# Side-chain replacements in an antibody Fv against a bacterial RNA-binding protein

The target is an RNA-binding protein from Gammaproteobacteria, possibly a single domain of it.

Target sequence: MVIMLFNVPADASVDELRDFLAGHGMSDASDLELVPGDGSQPAATFRLPVSASVAETVAEHLKGKVWREHVLGAQALLMTSH

Starting Fv: VH: QVQLVQSGAEVKKPGSSVKVSCKASGYTSSLNLMHWVRQAPGQGLEWIGYIMPPFDLTEYNQKFKDKATITADESTNTAYMELSSLRSEDTAVYYCARDDEDGLYWGQGTLVTVSS VL: DIQMTQSPSTLSASVGDRVTITCSASSSVKDYHWYQQKPGKAPKLLIYTVSNLASGVPARFSGSGSGTEFTLTISSLQPDDFATYYCHQEYKGKSTFGQGTKVEVK

Backbone model:
């Protein structure tokens, strides 16, 4: 399952994202990617080997968490079939 | 190849409490949802609640909010469910079930009998 | 809370029959599963995420549906298939099961 984070720090690195996720119990996260947006709200994606229900629960838990003074949004992505 | 092994059957008196354990063995992800489900004799499956240990996050079916307490010990990969103020209608098989990417994988069940 | 309603509650069938079990949800959900349970045993996963066959499950089992209506089909019933079947949904970790469908010998 893929999870998207919103409002990540614009200058974040993949290594910083990995450390953040590991600090929240997501050491199994893979395919970490910083999504170049239009610059208005930087995003990131990562993959967890979990069900859609678990991914939705993780996203709900991450909403409102603070990372480097940024309040995160989060969403489990629906396109996991195929 | 995660296996879930539950503690043995219990016989309890009304008004007492019981704590059922569920130990996960084999490879375990750092993220998991451990559910507890009950099945009274001749009845269907009822979801009790879950724990997500990395977040110390629990959720309960409202029916069981004042009956069940779900905990975990991450160092031993063991989840627990305690049932309080036992009554005869609490007689059931209690299952733990791990939420994985393919749905639920179940323990063998623990029969709790509340007699009298 | 989402409610799951299975139909029928009991089904009498013979070996070789096509069996269809239906599950209706009170609202649209995407994370639907089907379980088989035999007396004295824990439930066993058959179908996950609507239509995916679990490992080791015979190809005669199939799942379909979307939105609020879901079906489990056994194309040609075998002696090993006499059991109780449950539909299951999850949303943000919260689980709901159907009341079960007992498939028994006619």
């Amino acid at each position: 399952m893929v999870i998207m984070l919103f409002n990540v720090p614009a200058d974040a690195s993949v290594d910083e994202l990995r450390d953040f996720l590991a600090g929240h119990g997501m050491s199994d996260a893979s395919d970490l990617e910083l999504v170049p947006g239009d610059g208005s709200q930087p995003a990131a994606t990562f993959r967890l080997p979990v069900s859609a229900s678990v991914a939705e629960t993780v996203a709900e838990h991450l909403k409102g968490k603070v990372w480097r003074e940024h309040v995160l949004g989060a969403q489990a992505l629906l396109m996991t079939s195929h | 190849q995660v296996q879930l092994v539950q503690s043995g059957a219990e016989v309890k008196k009304p008004g007492s409490s019981v704590k059922v354990s569920c130990k996960a063995s084999g490879y375990t992800s750092s993220l998991n949802l451990m559910h507890w489900v009950r099945q009274a004799p001749g009845q269907g499956l009822e979801w009790i609640g879950y724990i997500m240990p990395p977040f110390d996050l629990t959720e309960y079916n409202q029916k069981f909010k004042d009956k069940a307490t779900i905990t975990a010990d991450e160092s031993t990969n063991t989840a627990y469910m305690e049932l309080s103020s036992l009554r005869s209608e609490d007689t059931a098989v209690y299952y733990c079930a791990r939420d994985d990417e393919d749905g639920l994988y179940w323990g063998q069940g623990t029969l709790v009998t509340v007699s009298s | 809370d989402i409610q799951m309603t299975q139909s029928p509650s009991t089904l009498s069938a013979s070996v070789g029959d096509r069996v269809t079990i239906t599950c209706s949800a009170s609202s649209s959900v995407k994370d639907y599963h089907w379980y088989q349970q035999k007396p004295g045993k824990a439930p066993k996963l058959l179908i996950y995420t609507v239509s995916n066959l679990a490992s080791g499950v015979p190809a005669r089992f199939s799942g379909s549906g979307s939105g609020t209506e879901f079906t489990l089909t056994i194309s040609s019933l075998q002696p090993d298939d006499f059991a109780t079947y449950y539909c299951h949904q999850e949303y943000k970790g919260k689980s709901t099961f159907g009341q079960g469908t007992k498939v028994e010998v006619k």

The site centers on a helical stretch of the target from Ala52 to His61. Beside it lie the Pro49–Ser51 loop, and His24 with the Gly25–Asp28 loop that follows it.

HC and LC mark the antibody's heavy and light chains, each numbered sequentially; residues without either prefix belong to the target. Each candidate is made from the parent, the best design so far, and compared with it. All structures and binding outcomes are computed, and none has been measured.

## 1. HC Phe55Met + LC Lys92Arg

Predicted binding is essentially unchanged by this pair, and the parent stays. In CDR-H2, HC Phe55 rests against His24, Val58 and His61. Methionine keeps the last two, reaches Leu62 and makes a backbone hydrogen bond with His61. In CDR-L3, LC Arg92 preserves the salt bridge to Glu60 and adds contacts with Ser53 and Glu56, but approaches the like-charged Lys63. HC Ser29 loses its hydrogen bond to Asp28. Gains and losses may cancel.

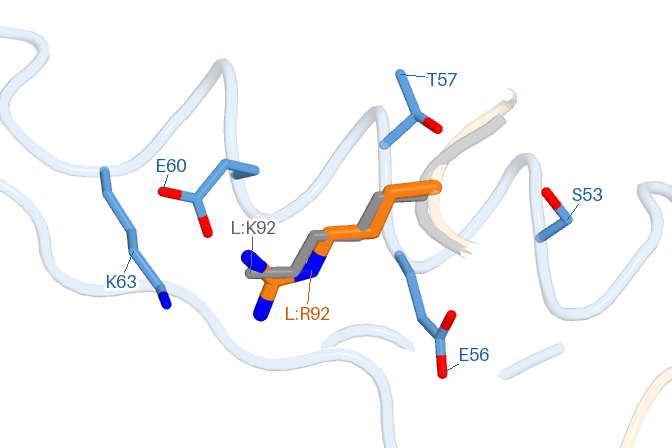
LC Lys92Arg near Ser53, Glu56, Thr57, Glu60 and Lys63, with the old side chain gray, the new one orange and target residues blue. Each close-up shows one of several predicted models, with close polar atoms joined by dashes; the text follows the consensus of the predictions, so the two can differ.

## 2. HC Ser29Leu + LC Lys30Arg

Together these replacements lower predicted affinity. The candidate has no reliable pose, so its contacts are unknown. Leucine cannot supply the hydroxyl that HC Ser29, in CDR-H1, offers Asp28, while LC Lys30, in CDR-L1, only grazes Leu78. Neither change can be blamed individually.

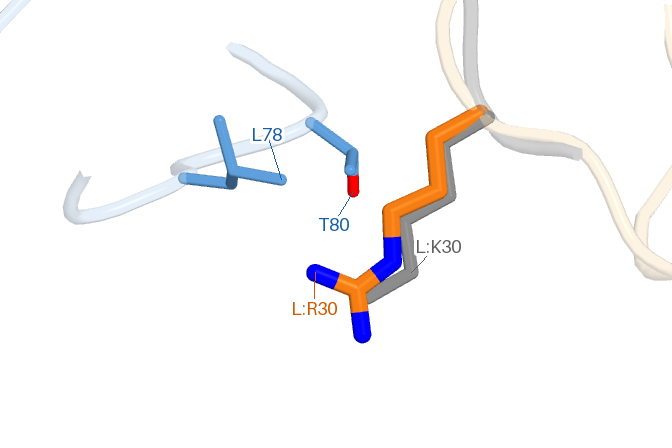
LC Lys30Arg with target Leu78 and Thr80.

## 3. HC Phe55His

With histidine at HC 55, predicted binding is sharply reduced, and the complex cannot be modelled with confidence. Histidine keeps a ring but is much more polar than phenylalanine, which probably suits the patch around Val58 poorly.

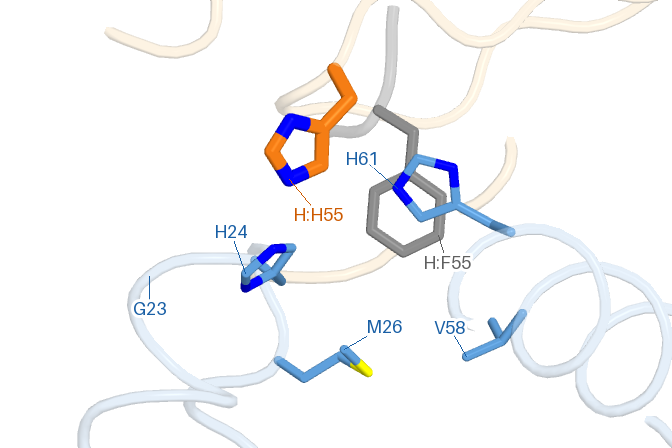
HC Phe55His among target Gly23, His24, Met26, Val58 and His61.

## 4. HC Phe55Leu + HC Thr58Leu

The two leucines are expected to enhance affinity, and this candidate becomes the parent. HC Leu55 keeps the contacts with Val58 and His61 but leaves His24, suggesting that a nonpolar side chain can serve here without a ring. HC 58, also in CDR-H2, makes no persistent target contact before or after, and HC Met52 slips off Val58. The contacts do not explain the gain, which belongs to the pair.

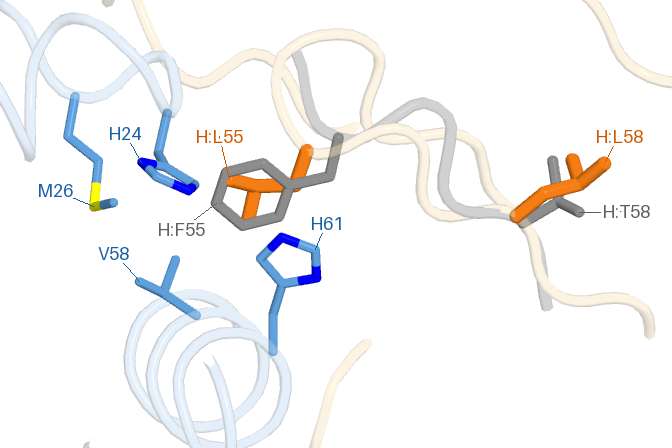
HC Phe55Leu + HC Thr58Leu with target His24, Met26, Val58 and His61.

## 5. HC Tyr50Arg

Predicted affinity is lower with arginine at this CDR-H2 position. Both side chains merely brush Thr57. HC Met52 regains Val58, but HC Leu55 loses it and HC Pro54 leaves Gly25. The tyrosine may help position the loop, whereas arginine brings a charge with no evident target partner.

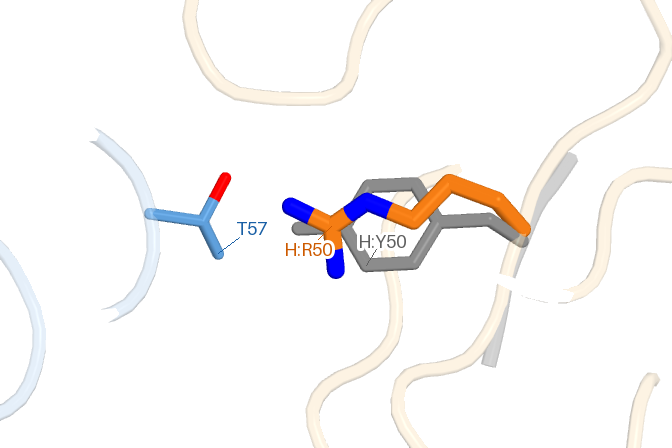
HC Tyr50Arg beside target Thr57.

## 6. HC Asp99Trp

Tryptophan here is expected to reduce affinity greatly, and no dependable pose emerges. In CDR-H3, HC Asp99 hydrogen-bonds to Ser51 and lies against Val54. A large indole probably crowds the start of the target helix, besides removing the carboxylate.

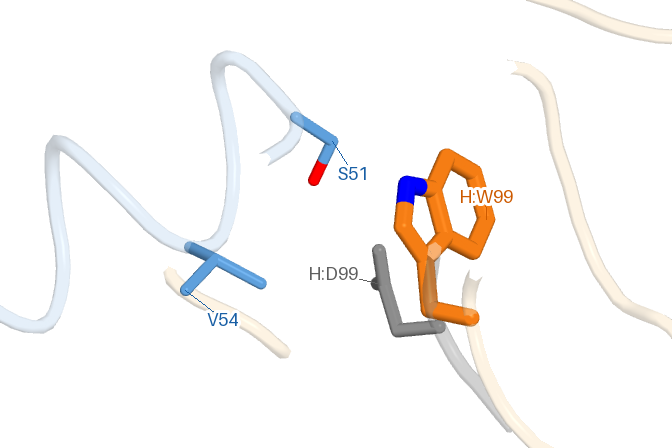
HC Asp99Trp laid onto the parent's pose, with target Ser51 and Val54.

## 7. HC Ser29Ile

Isoleucine at HC 29 reduces predicted binding. The serine's hydrogen bond to Asp28 disappears, with no lasting contact in its place. HC Ser30 and LC Lys92 lose backbone hydrogen bonds, and HC Leu55 trades Val58 for His24, although HC Tyr50 and HC Met52 gain some packing. Candidate 1 lost the same serine bond without a net cost, so the branched side chain may also disturb the loop.

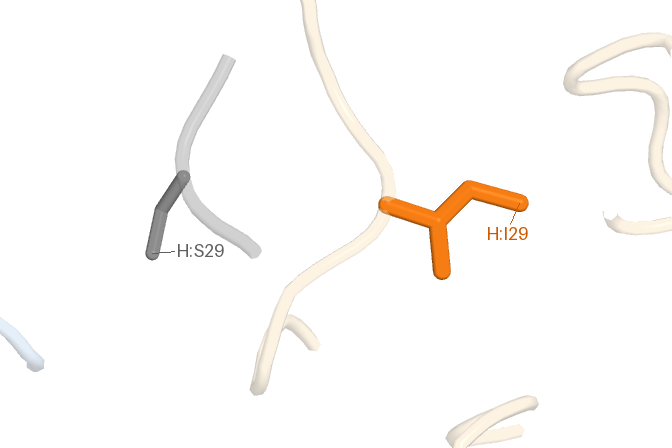
HC Ser29Ile with the parent laid onto the new pose, where no target residue is close enough to draw.

## 8. LC Gly93Leu

Predicted binding is improved by leucine at this CDR-L3 position, and the replacement is carried forward. Glycine offers only a backbone hydrogen bond to Ser53. Leucine keeps it and also nestles against Ser53, Val54 and Thr57, while LC Lys30 gains a salt bridge to Glu56. Covering this helix face appears to outweigh the losses: HC Leu31 from Leu48, HC Leu33 from Val54, and the HC Asp99 bond to Ser51.

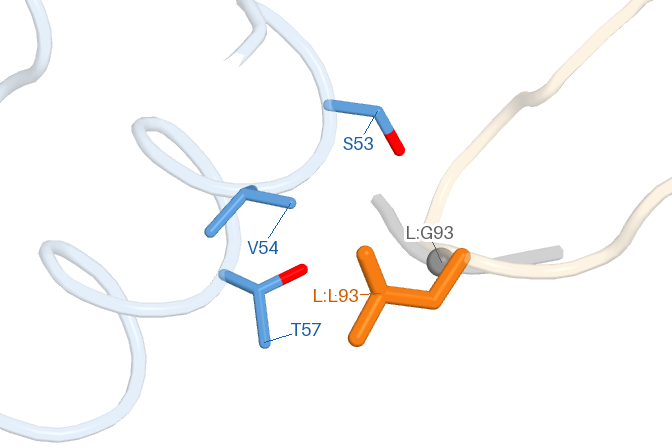
LC Gly93Leu against target Ser53, Val54 and Thr57.

## 9. HC Pro54Ser

This CDR-H2 replacement gives lower predicted affinity. Proline and serine both only skim His24 and Gly25, so direct contacts do not account for the drop. Proline restricts the backbone, and removing it may loosen the loop carrying HC Leu55.

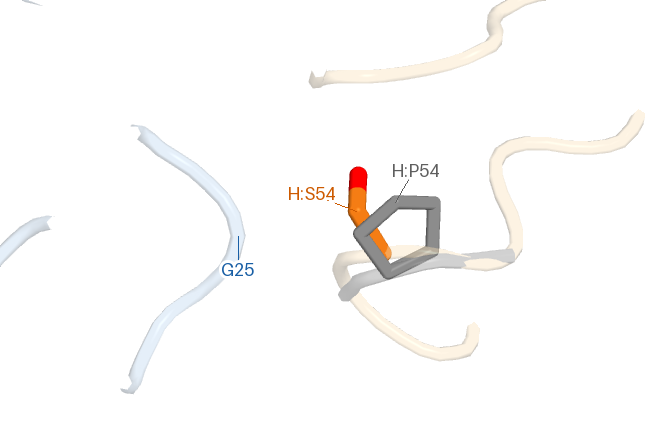
HC Pro54Ser next to target Gly25.

## 10. LC Glu90Asp

Shortening this CDR-L3 acid leaves predicted binding about level, so the glutamate stays. Aspartate exchanges packing on Ser53 for hydrogen bonds to it, and HC Asp99 recovers Ser51 and Val54. However, LC Lys92 and LC Leu93 lose their backbone bonds to Ser53. The polar network seems to rearrange without net benefit.

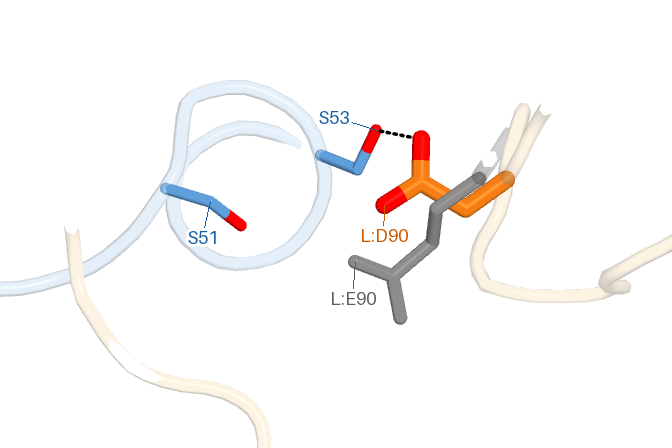
LC Glu90Asp with target Ser51 and Ser53.

## 11. LC Lys30Met

Predicted affinity holds steady with methionine at LC 30, and the parent is kept. The salt bridge to Glu56 gives way to packing against Ser53 and Glu56, and LC Asp31 picks up Ala52. Either the packing compensates or the charge pair contributes little.

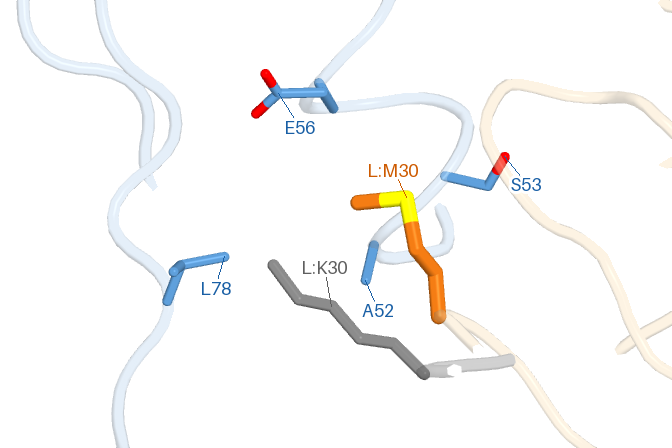
LC Lys30Met near target Ala52, Ser53, Glu56 and Leu78.

## 12. HC Ser30Asn

Asparagine at this CDR-H1 position is expected to reduce affinity. HC Ser30 hydrogen-bonds to the Gly25 backbone and to Asp28, the latter through both its backbone and its side chain. Asparagine still touches Asp28 but bonds to Ser27 instead. The compact hydroxyl apparently fits this target loop better than the longer amide.

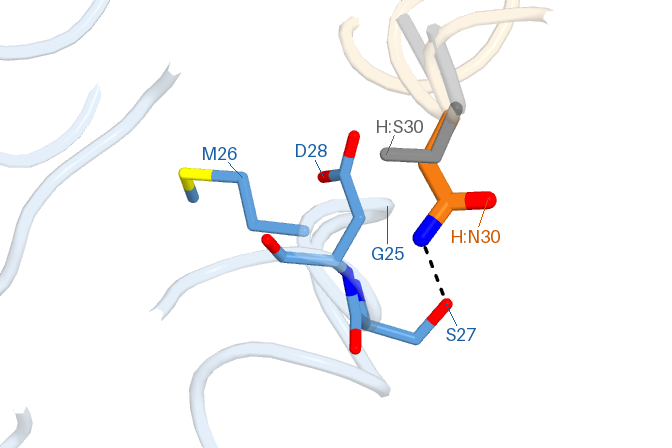
HC Ser30Asn beside target Gly25, Met26, Ser27 and Asp28.

## 13. HC Met52Tyr

Tyrosine at HC 52 raises predicted affinity, making this candidate the new parent. Methionine hardly reaches Val54, whereas the ring lies across both Val54 and Val58, one helical turn apart. HC Leu33 returns to Val54, HC Leu55 gains Met26, and HC Asn32 bonds to the Pro49 backbone. Fuller nonpolar packing probably outweighs HC Ser30 losing its Gly25 bond and part of its contact with Asp28.

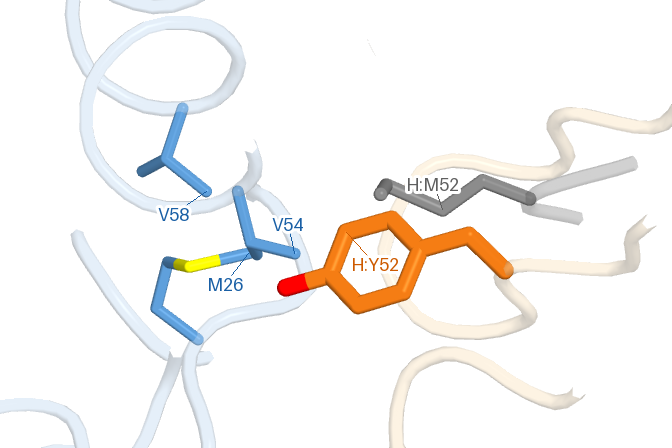
HC Met52Tyr with target Met26, Val54 and Val58.

## 14. LC Asp31Tyr

Predicted binding barely moves with this CDR-L1 replacement, which is not retained. Aspartate hydrogen-bonds to the Ser53 backbone; tyrosine instead covers Ala52, Ser53 and Glu56 and bonds to Glu56. Meanwhile LC Glu90 loses its bond to Ser51, and LC Lys92 and LC Leu93 lose theirs to Ser53, possibly offsetting the added surface.

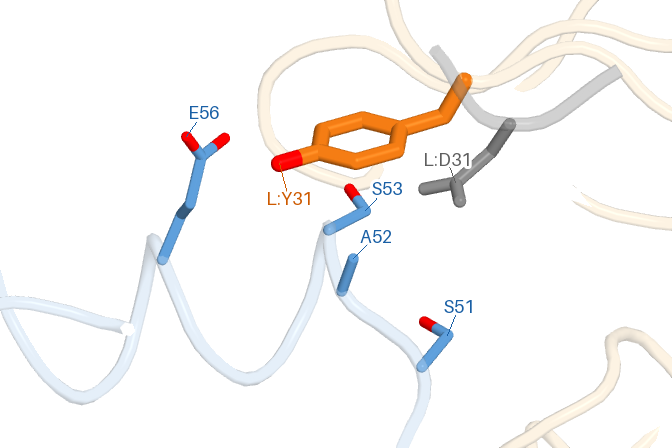
LC Asp31Tyr near target Ser51, Ala52, Ser53 and Glu56.

## 15. LC Lys30Ser

With serine at LC 30, predicted affinity is again about unchanged, and lysine stays. The Glu56 salt bridge vanishes and no stable contact replaces it. Taken with candidate 11, this suggests that the charge pair adds little.

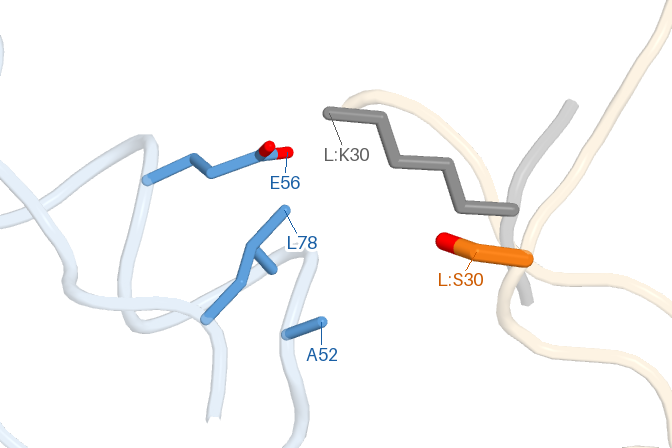
LC Lys30Ser with target Ala52, Glu56 and Leu78.

## 16. HC Pro54Ser

On the parent carrying HC Tyr52, this replacement reduces predicted binding severely. Serine touches Gly25 as proline does, but HC Tyr52 loses Val58, HC Leu55 loses Met26, and HC Asn32 loses its bond to Pro49. The proline probably holds CDR-H2 in shape, which may matter more now that its neighbors pack more extensively.

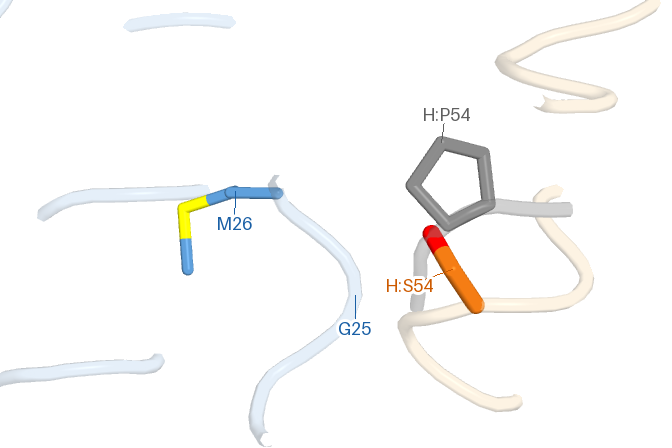
HC Pro54Ser beside target Gly25 and Met26.

## 17. HC Asn32Tyr

Predicted affinity falls with tyrosine at this CDR-H1 position. Asparagine hydrogen-bonds to the Pro49 backbone, while tyrosine leans on Pro49 and Asp28 and bonds to Asp28. The added contact apparently does not make up for the small amide's fit to the backbone.

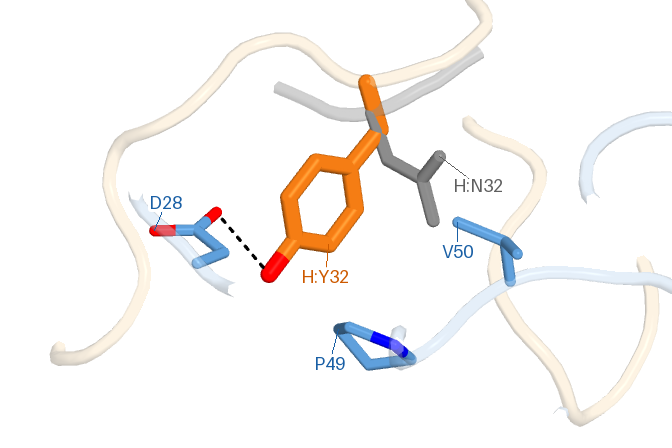
HC Asn32Tyr with target Asp28, Pro49 and Val50.

## The final design

Candidate 13 is the best overall, carrying HC Met52Tyr + HC Phe55Leu + HC Thr58Leu + LC Gly93Leu. Its predicted binding is greatly improved over the start, and its interface is modelled with confidence.

Final Fv: VH: QVQLVQSGAEVKKPGSSVKVSCKASGYTSSLNLMHWVRQAPGQGLEWIGYIYPPLDLLEYNQKFKDKATITADESTNTAYMELSSLRSEDTAVYYCARDDEDGLYWGQGTLVTVSS VL: DIQMTQSPSTLSASVGDRVTITCSASSSVKDYHWYQQKPGKAPKLLIYTVSNLASGVPARFSGSGSGTEFTLTISSLQPDDFATYYCHQEYKLKSTFGQGTKVEVK

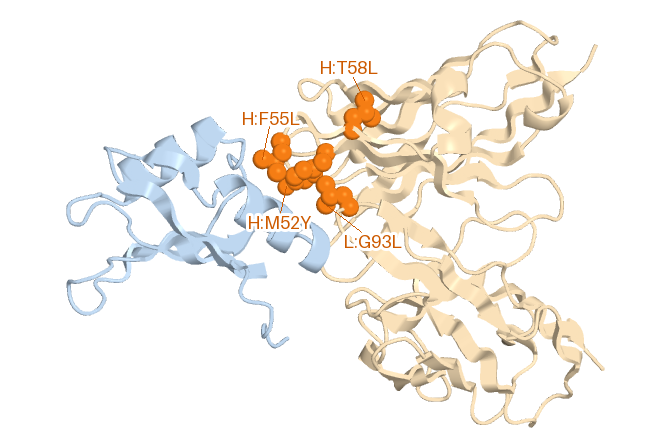
The final complex, with the target pale blue, the antibody pale orange and side chains that differ from the start as orange spheres.

## What this target wants from a binder

The predictions favor nonpolar coverage of the target helix: an aromatic ring at HC 52 across Val54 and Val58, leucine at LC 93 against Val54 and Thr57, and HC Leu33 on Val54. A nonpolar residue suits HC 55, facing Met26, Val58 and His61, though leucine's advantage appears only alongside HC Leu58. HC Pro54 and HC Tyr50 are worth keeping, probably for loop shape.

Around that core, the predictions favor small polar side chains: HC Ser29 and HC Ser30 near Asp28, HC Asn32 at the Pro49 backbone, and HC Asp99 at Ser51. LC 30, LC 31 and LC 90 tolerate the replacements tried but gain nothing from them.

The choices to avoid are histidine at HC 55, arginine at HC 50, serine at HC 54, and bulkier residues at HC 29, 30, 32 and 99.